Review of a minibinder against a Brassica sulfotransferase

The binder covers a mostly helical surface of a Brassica sulfotransferase, where nonpolar side chains lie among lysines and glutamates and several loops contribute to the site. The target sequence may represent one domain of the protein.

Target: MDTPQQQQDRISPEAKWWVDGQRIRHKGFWFRPEFITASEAIRAHYTPLPSDIILASFPKTGTTWLKALTSSILRHSSTIHDNHDHLDNLNPHEVVPFLEIELFGENASKDITKISCPRVFNTHLPLSFLPDTVTTSGSKLIYITRHPADTFVSLWHLYKNKFGTEITIRQAFDDFCKGLVPAGPYFDHVLEFWDARDRDRVLFLTYEDLKEKPEENVKRIADFLGCKTTVEKVVKECSFENMKNTSKEREGVHWSGTKYDMFFRKGVVGDWKNHLTQEMMKELENIADLKWSESGLDLSVFNNNAS

Starting 69-residue minibinder: MKEAFEKVMEVVRKRIKNPENYSKFEIEDAKFALKEGKKLEKKGDYFVGKFFILETLGDEDVMFDVVKL

A model of the two together, with the target as the first chain:
């Protein structure tokens, strides 16, 4: 038996700039073997509660910011906590565990039955790796994404620094376009959640909208969660400047030969122009056209005029 | 809030103490995260400090290390 039907999704090509272990293709997506095992445990054993909140994202698309925003909304909510946040169990919302790492991963450190409701979880898994009940059980799913050019640039800097590889930006870009990146393909990942957005339990957000209109989008999140919250406190607490927490450190936050402060401090829309050619951008546009055209999704979703 | 921040700070310190397991850039990032994390700790900004470290070092990779503490 050289290729069982179910094993074809587990073909293990080695991505050249991902040297810390093999990635395996499972159901069309590239993950470490331990995440695939965790996803099988999640599908078998995770039973969403109606109060559960799942924060989903592709890597480097605003995950940490969404975690912070959601935690802050819940901590400042008069609907959920009746302003007893200094006396309530708010600490579970300060720790947004990964489903595939802390809860169902090989070295799981948290018992899901011990987490106070509402439970807040994070995942980089595509929707097809989650139980079908995530969208039918009353639980709420918030998806954040980011323009693919800026997502690629962020991924490339992270992994180039992590592995010290001599891969060129062109070679890394080609792998991104082929979907040979962690959690890739990017376009397929986004599409799964885009197609689910009409089910009333999936909120689809972009990094660009949050950055341009933070108060409006914090209110969108709070309304989606059924929370009354102090939007101004949430925005201030989770502001890009406060997340860096350095008035002078904005100028001193420069990581190893990259413009990390652009990604963390401000998240400038269109930063890809400092790194990608027009031809590379056209390649991304062509992939988006090919993969997204029948779903009504296109790159204009990242323009800051949605509302 | 403080407990979660202290766990991510312990991951940062372990990386610095075991530099043979990481690239020089990862160690430079860890040293930067330690320096800035200590400033945030001094201000009592544990919420901001935790998410700053996760953003700086990669939340997935940090949480892998946290579960092994």
């Amino acid at each position: 038996m050289d290729t069982p039907q179910q094993q074809q999704d587990r073909i293990s090509p080695e991505a050249k700039w991902w040297v810390d272990g093999q990635r395996i293709r499972h159901k069309g997506f590239w993950f470490r073997p331990e995440f695939i095992t965790a996803s099988e445990a999640i599908r078998a054993h995770y039973t969403p509660l109606p109060s559960d909140i799942i924060l989903a994202s592709f890597p480097k698309t605003g995950t940490t910011w969404l975690k912070a925003l959601t935690s802050s909304i819940l901590r400042h909510s008069s609907t959920i906590h009746d302003n007893h946040d200094h006396l309530d169990n708010l600490n579970p919302h300060e720790v947004v565990p990964f489903l595939e790492i802390e809860l169902f991963g090989e070295n799981a450190s948290k018992d899901i039955t011990k987490i106070s409701c509402p439970r807040v979880f994070n995942t980089h898994l595509p929707l097809s790796f989650l139980p079908d009940t995530v969208t039918t059980s009353g639980s709420k799913l918030i998806y954040i994404t980011r323009h693919p050019a800026d997502t690629f640039v962020s991924l490339w800097h992270l992994y180039k620094n992590k592995f010290g590889t001599e891969i060129t930006i062109r070679q890394a870009f080609d792998d991104f376009c082929k979907g040979l990146v962690p959690a890739g393909p990017y376009f397929d990942h986004v599409l799964e959640f885009w197609d689910a957005r009409d089910r009333d339990r999936v909120l689809f957000l972009t990094y660009e909208d949050l950055k341009e209109k933070p108060e409006e989008n914090v209110k969108r999140i709070a309304d989606f969660l059924g929370c009354k919250t102090t939007v101004e406190k949430v925005v201030k607490e989770c502001s890009f400047e406060n997340m860096k927490n350095t008035s002078k450190e904005r100028e001193g936050v420069h990581w190893s030969g990259t413009k990390y402060d652009m990604f963390f401090r401000k998240g400038v829309v269109g930063d890809w122009k400092n790194h990608l050619t027009q031809e590379m951008m056209k390649e991304l546009e062509n992939i988006a056209d090919l993969k997204w055209s029948e779903s009504g999704l296109d790159l204009s979703v990242f323009n800051n005029n949605a509302s | 809030m403080k407990e979660a921040f202290e766990k991510v700070m312990e991951v940062v310190r372990k990386r610095i103490k075991n530099p043979e397991n990481y690239s020089k850039f990862e160690i430079e990032d860890a040293k930067f995260a330690l320096k800035e994390g200590k400033k945030l700790e001094k201000k009592g900004d544990y919420f901001v400090g935790k998410f700053f470290i996760l953003e700086t070092l990669g939340d997935e990779d940090v949480m892998f290390d946290v579960v092994k503490l």

All structures and outcomes here are computed predictions, not laboratory measurements. Each mutant is made from and compared with the parent, meaning the best design so far. Mutations are always in the binder.

1. Phe25→Asp and Lys50→Tyr replace a helix 2 ring resting on target Asn161 and a helix 3 lysine hydrogen-bonded to the backbone of target Glu94. The mutant's predicted affinity rises far above the starting design's, and it becomes the parent. The binder shifts, with Asp25 still against target Asn161, while Tyr50 and binder Met1 both reach target Val95. Covering that valine may help, as may an acid near the target's lysines, but neither mutation is tested alone.

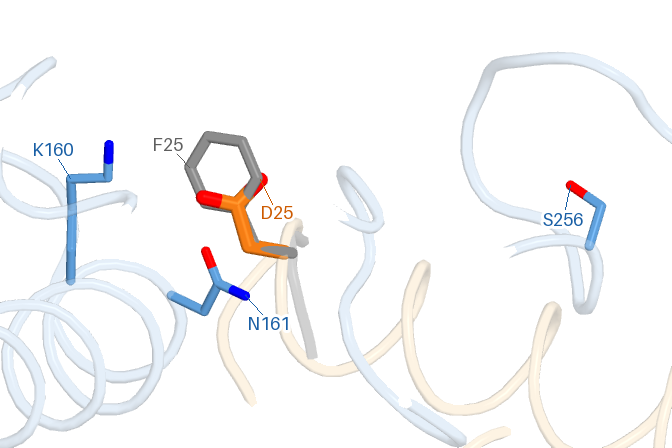
Phe25→Asp is shown near target Lys160, Asn161 and Ser256, with the old side chain gray, the new one orange and target residues blue. The close-ups each come from a single predicted structure, whose polar contacts are dashed; the text counts only contacts that most of the models share.

2. Glu36→Val removes a helix 2 acid that grazes target Asn245. The mutant is predicted to bind on par with the parent, which stays. Val36 makes no lasting target contact, suggesting that this position contributes little.

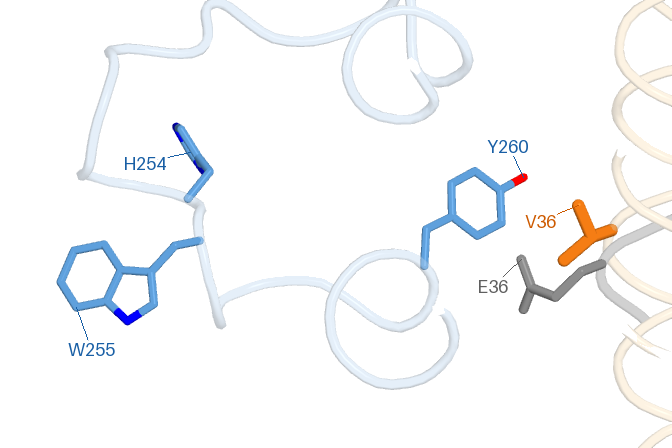
Glu36→Val is shown with target His254, Trp255 and Tyr260.

3. Ala4→Glu lengthens a helix 1 residue that just reaches target Val95. In this binder, the mutation has no clear effect on modelled binding and is not kept. Glu4 lies against target Val95 and forms a salt bridge with target Lys110. Binder Lys7 also comes close to that lysine, so repulsion may cancel the gain.

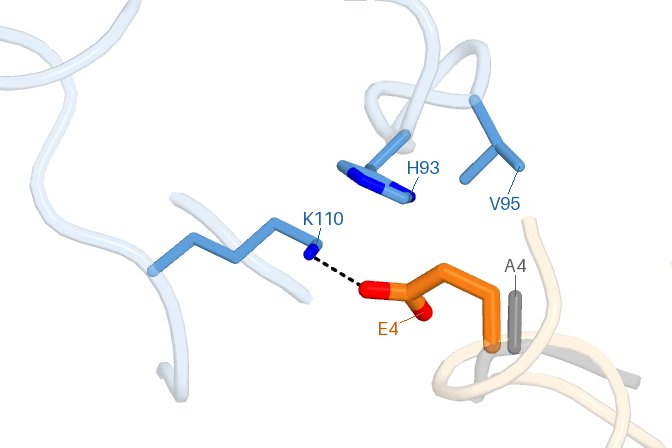
Ala4→Glu is shown with target His93, Val95 and Lys110.

4. Asp61→Phe and Met63→Arg alter helix 4, where the aspartate pairs with target Lys162 and the methionine lies across target Phe98, Ile101 and Glu102. Predicted binding of the target deteriorates, and the parent stays. In a shifted pose, Phe61 meets target Leu158, Tyr159 and Lys162, while Arg63 keeps Phe98, pairs with Glu102 and leaves Ile101. The new contacts may not repay the loss of the original salt bridge and nonpolar packing, though the two mutations' effects cannot be separated.

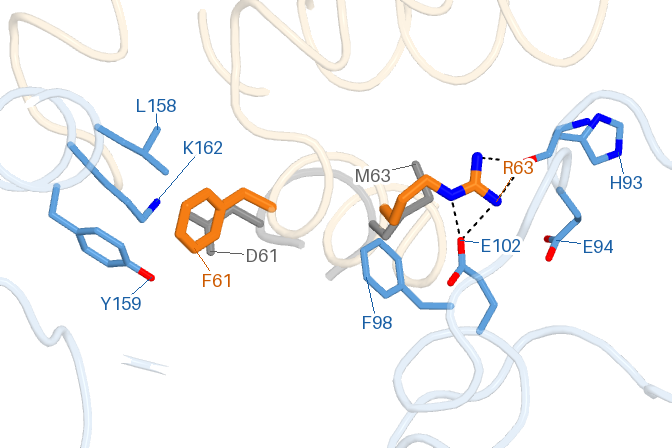
Asp61→Phe and Met63→Arg are shown with target Phe98, Glu102, Leu158, Tyr159 and Lys162.

5. Asp59→Asn neutralizes a helix 4 residue set against target Phe98. Computed binding worsens, so Asp59 stays. Asn59 keeps that contact and hydrogen-bonds to target Thr64 and Lys67, while binder Glu55 leaves Thr64. A negative charge beside target Lys67 may be worth more than neutral hydrogen bonds, although the salt bridge seen there in the starting design is absent from the parent's model.

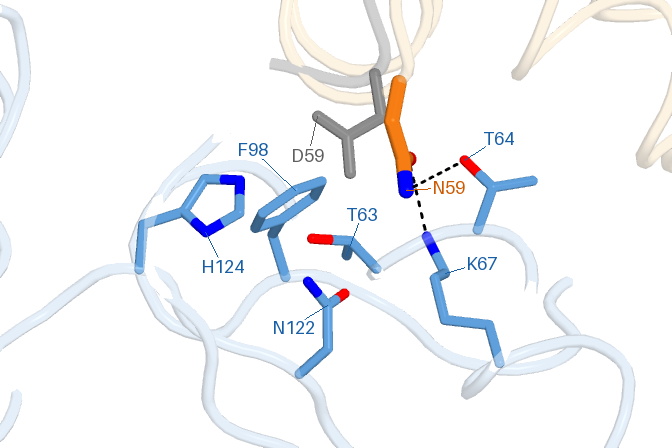
Asp59→Asn is shown with target Thr64, Lys67, Phe98 and His124.

6. Val67→Ser changes a helix 4 residue nestled among target Ile101, Glu102, Asn107 and Ser109. The mutant's expected affinity sinks below the parent's, and it is dropped. Ser67 only brushes the last two, and binder Phe64 loses target Arg32. A small polar side chain probably cannot fill the space that valine's methyl groups occupy.

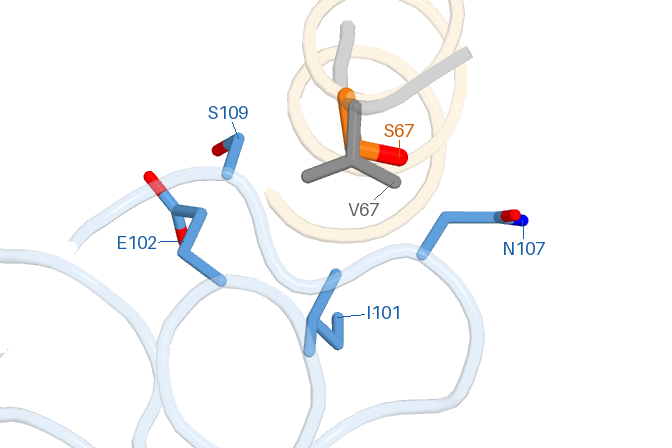
Val67→Ser is shown with target Ile101, Glu102, Asn107 and Ser109.

7. Glu36→Ile puts a branched nonpolar residue in place of the acid that skims target Asn245. The prediction is a binder about as good as the parent, which is retained. Ile36 grazes target Ser247, while binder Glu28 pairs with target Lys259 and binder Leu40 meets target Thr246. These additions bring no evident benefit, and position 36 again looks peripheral.

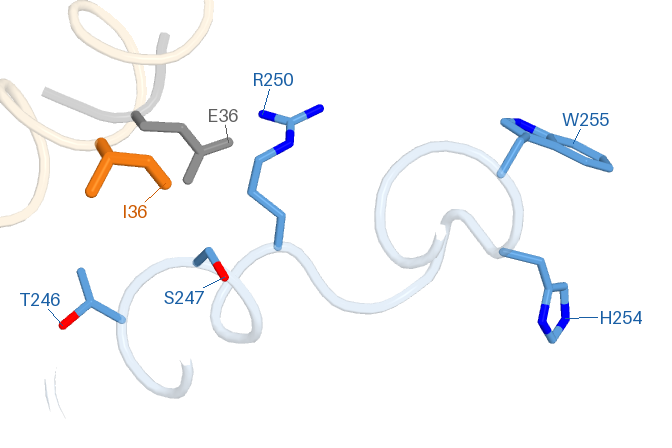
Glu36→Ile is shown with target Thr246, Ser247, Arg250, His254 and Trp255.

8. Met63→Glu introduces an acid where methionine covers target Phe98, Ile101 and Glu102. This mutation severely impairs predicted binding and is discarded. Glu63 still touches target Phe98 and Glu102 but leaves Ile101. Its charge now sits beside that of Glu102, and repulsion added to poorer nonpolar packing would explain a larger loss than in the mutant carrying Arg63.

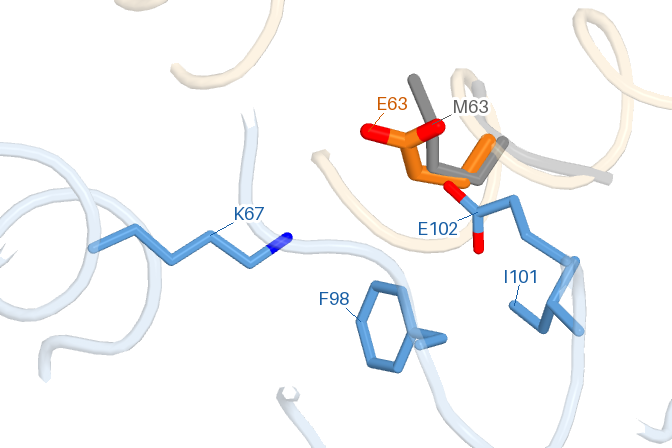
Met63→Glu is shown with target Lys67, Phe98, Ile101 and Glu102.

9. Met1→Ala shortens the binder's first residue, which rests on target Glu94 and Val95. Modelled binding of the target deteriorates, and Met1 stays. Ala1 still touches target Glu94 and makes a backbone hydrogen bond to it, but no longer reaches Val95. The longer side chain probably helps by covering that valine.

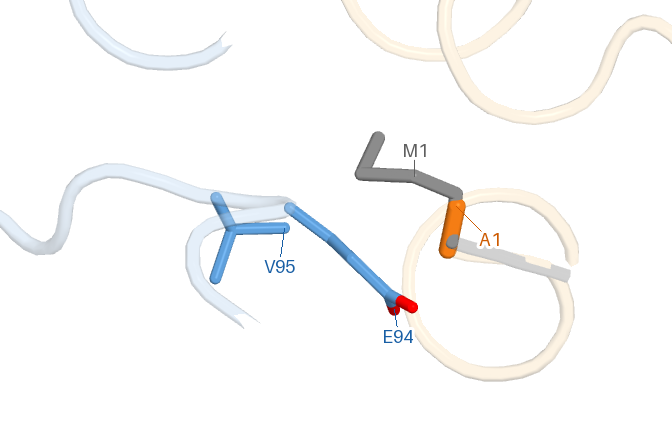
Met1→Ala is shown with target Glu94 and Val95.

10. Phe52→Ile removes a helix 3 ring that contacts target Met243 and Phe263. Predicted binding worsens, and the parent stands. Ile52 keeps only Phe263, the binder moves, and binder Phe47 loses target Ser71, Ser72 and Glu237. The ring may help seat helix 3, so that replacing it disturbs packing further along.

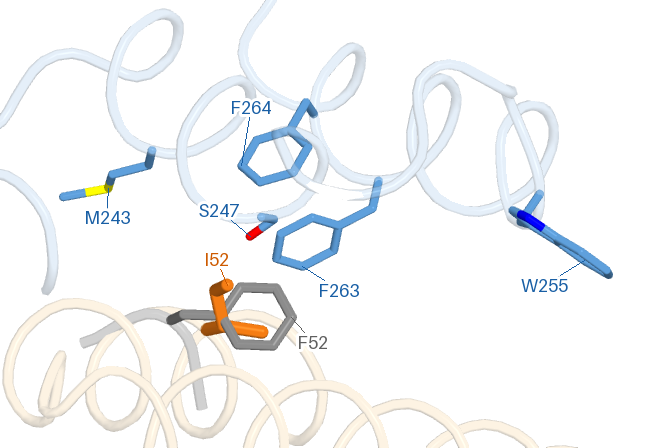
Phe52→Ile is shown with target Met243, Trp255, Phe263 and Phe264.

11. Ala4→Thr and Leu57→Ile change residues in helices 1 and 3 that lightly touch target Val95 and Leu158, respectively. The mutant's computed affinity falls below the parent's, and neither mutation is kept. Thr4 settles against target Val95, while Ile57 has no persistent target contact. Both new residues branch close to the backbone, which helices tend to disfavor, but the contacts do not identify a cause.

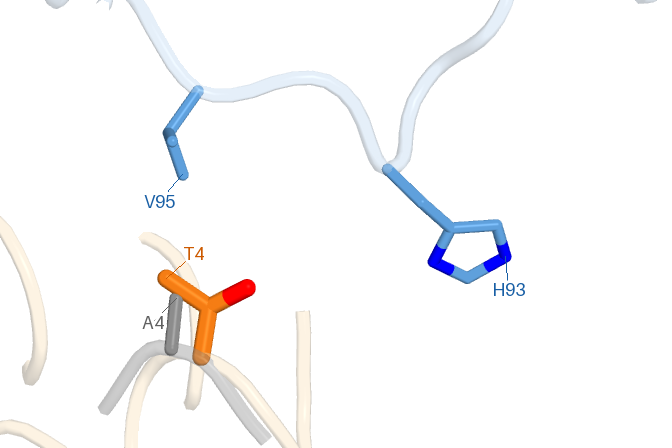
Ala4→Thr is shown with target His93 and Val95.

12. Leu57→Ser alone makes the residue at the edge of target Leu158 small and polar. The mutant is predicted to be a poorer binder than the parent and is set aside. Ser57 makes no stable target contact, and the pose changes: binder Met1, Asp25 and Asp61 lose their interactions with target Val95, Asn161 and Lys162, respectively. Leucine may support the binder's own shape, which would also fit the mutant carrying Ile57.

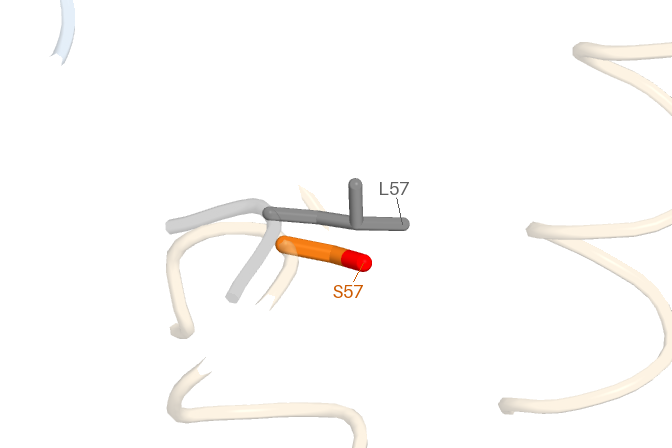
Leu57→Ser is shown with no target residue near enough to draw.

13. Phe64→Met replaces a helix 4 ring that spans target Arg32, Glu34, Phe35 and Ile101. In this binder, the mutation improves predicted binding and is carried forward. Met64 keeps target Phe35 and Ile101 and leaves the charged residues. A flexible chain may fit the nonpolar patch without crowding its polar rim.

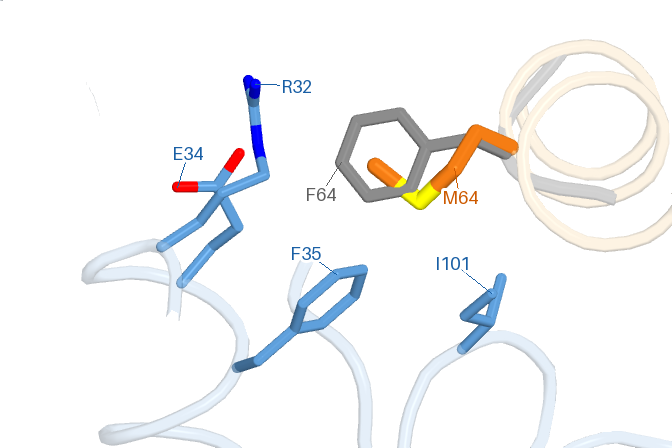
Phe64→Met is shown with target Arg32, Glu34, Phe35 and Ile101.

14. Gly58→Asp adds a side chain in the loop between helices 3 and 4, where glycine has no regular target contact. Modelled binding of the target improves, and this mutant becomes the parent. Asp58 forms a salt bridge with target Lys60 and leans on target Leu158, while binder Phe47 loses target Ser71. The new charge pair is the likely source of the gain.

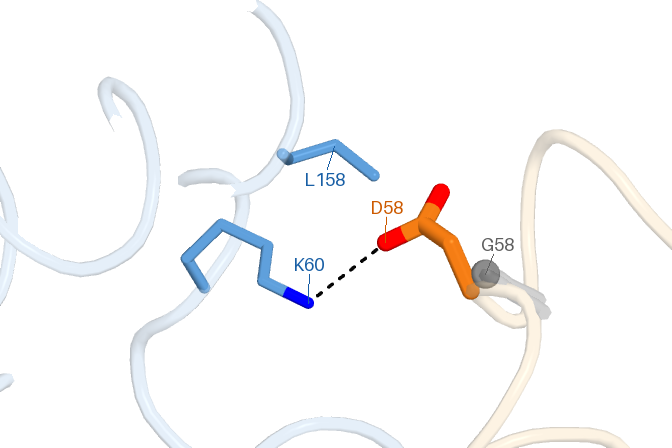
Gly58→Asp is shown with target Lys60 and Leu158.

15. Phe51→Leu and Phe52→Arg replace adjacent helix 3 rings. Phe51 sits on target Thr64, Lys67 and Ala68, while Phe52 has no consistent target contact in this parent. Predicted binding worsens, and neither mutation is kept. Leu51 retains its predecessor's contacts and adds target Met243, whose backbone hydrogen-bonds to Arg52. The binder shifts and gains salt bridges elsewhere, but its Phe47 loses target Arg75 and Glu237, and its Phe32 leaves target Lys259. Poorer seating of helix 3 may outweigh the gains, and either mutation could be responsible.

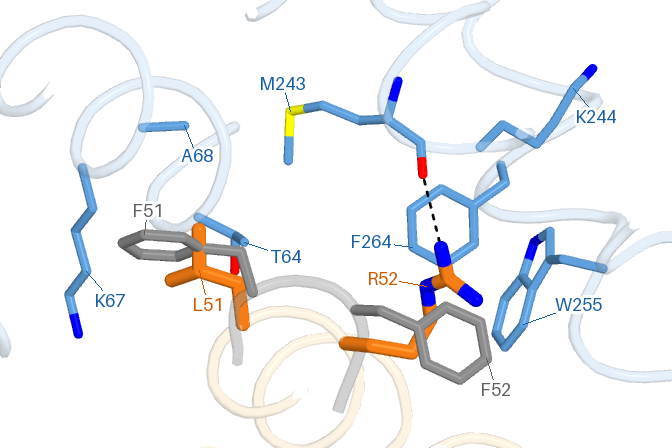
Phe51→Leu and Phe52→Arg are shown with target Thr64, Lys67, Ala68 and Met243.

The best design is mutant 14, which carries Phe25→Asp, Lys50→Tyr, Gly58→Asp and Phe64→Met. It is predicted to bind far better than the starting design, and its interface is modelled with confidence.

Final sequence: MKEAFEKVMEVVRKRIKNPENYSKDEIEDAKFALKEGKKLEKKGDYFVGYFFILETLDDEDVMMDVVKL

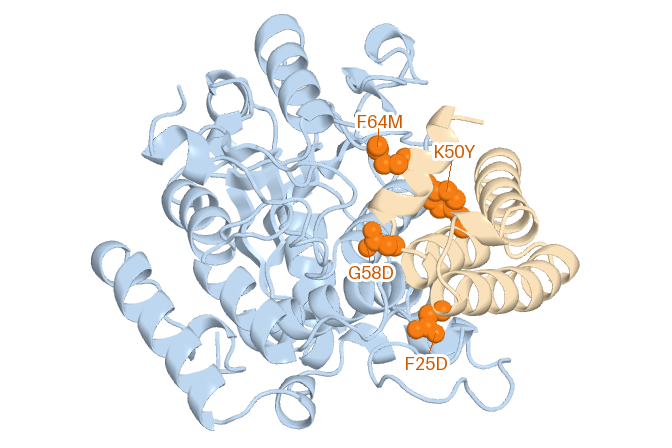
The final complex is shown with the target pale blue, the binder pale orange and the side chains that differ from the start as orange spheres.

The predictions favor an interface carried by binder helices 3 and 4. On helix 3, they favor keeping Phe47 against target Ala68, Arg75, Glu237 and Cys238, and Phe51 against target Thr64, Lys67 and Ala68, although neither is mutated alone. On helix 4, they favor nonpolar side chains: Met63 on target Phe98, Met64 on target Phe35 and Ile101, and Val67 beside target Ile101. Binder Met1 and Tyr50 cover target Val95, with Tyr50 supported only in combination with Asp25.

Around this packing, the models favor acids facing the target's lysines, with binder Asp58, Asp59 and Asp61 paired to target Lys60, Lys67 and Lys162, respectively. Binder position 36 tolerates valine or isoleucine and position 4 tolerates glutamate, without benefit. The predictions argue most strongly against an acid at binder position 63, next to target Glu102. They also disfavor neutralizing binder Asp59, shrinking Met1 or Val67, and replacing Phe52 or Leu57, which appear to matter even where they make little direct contact with the target.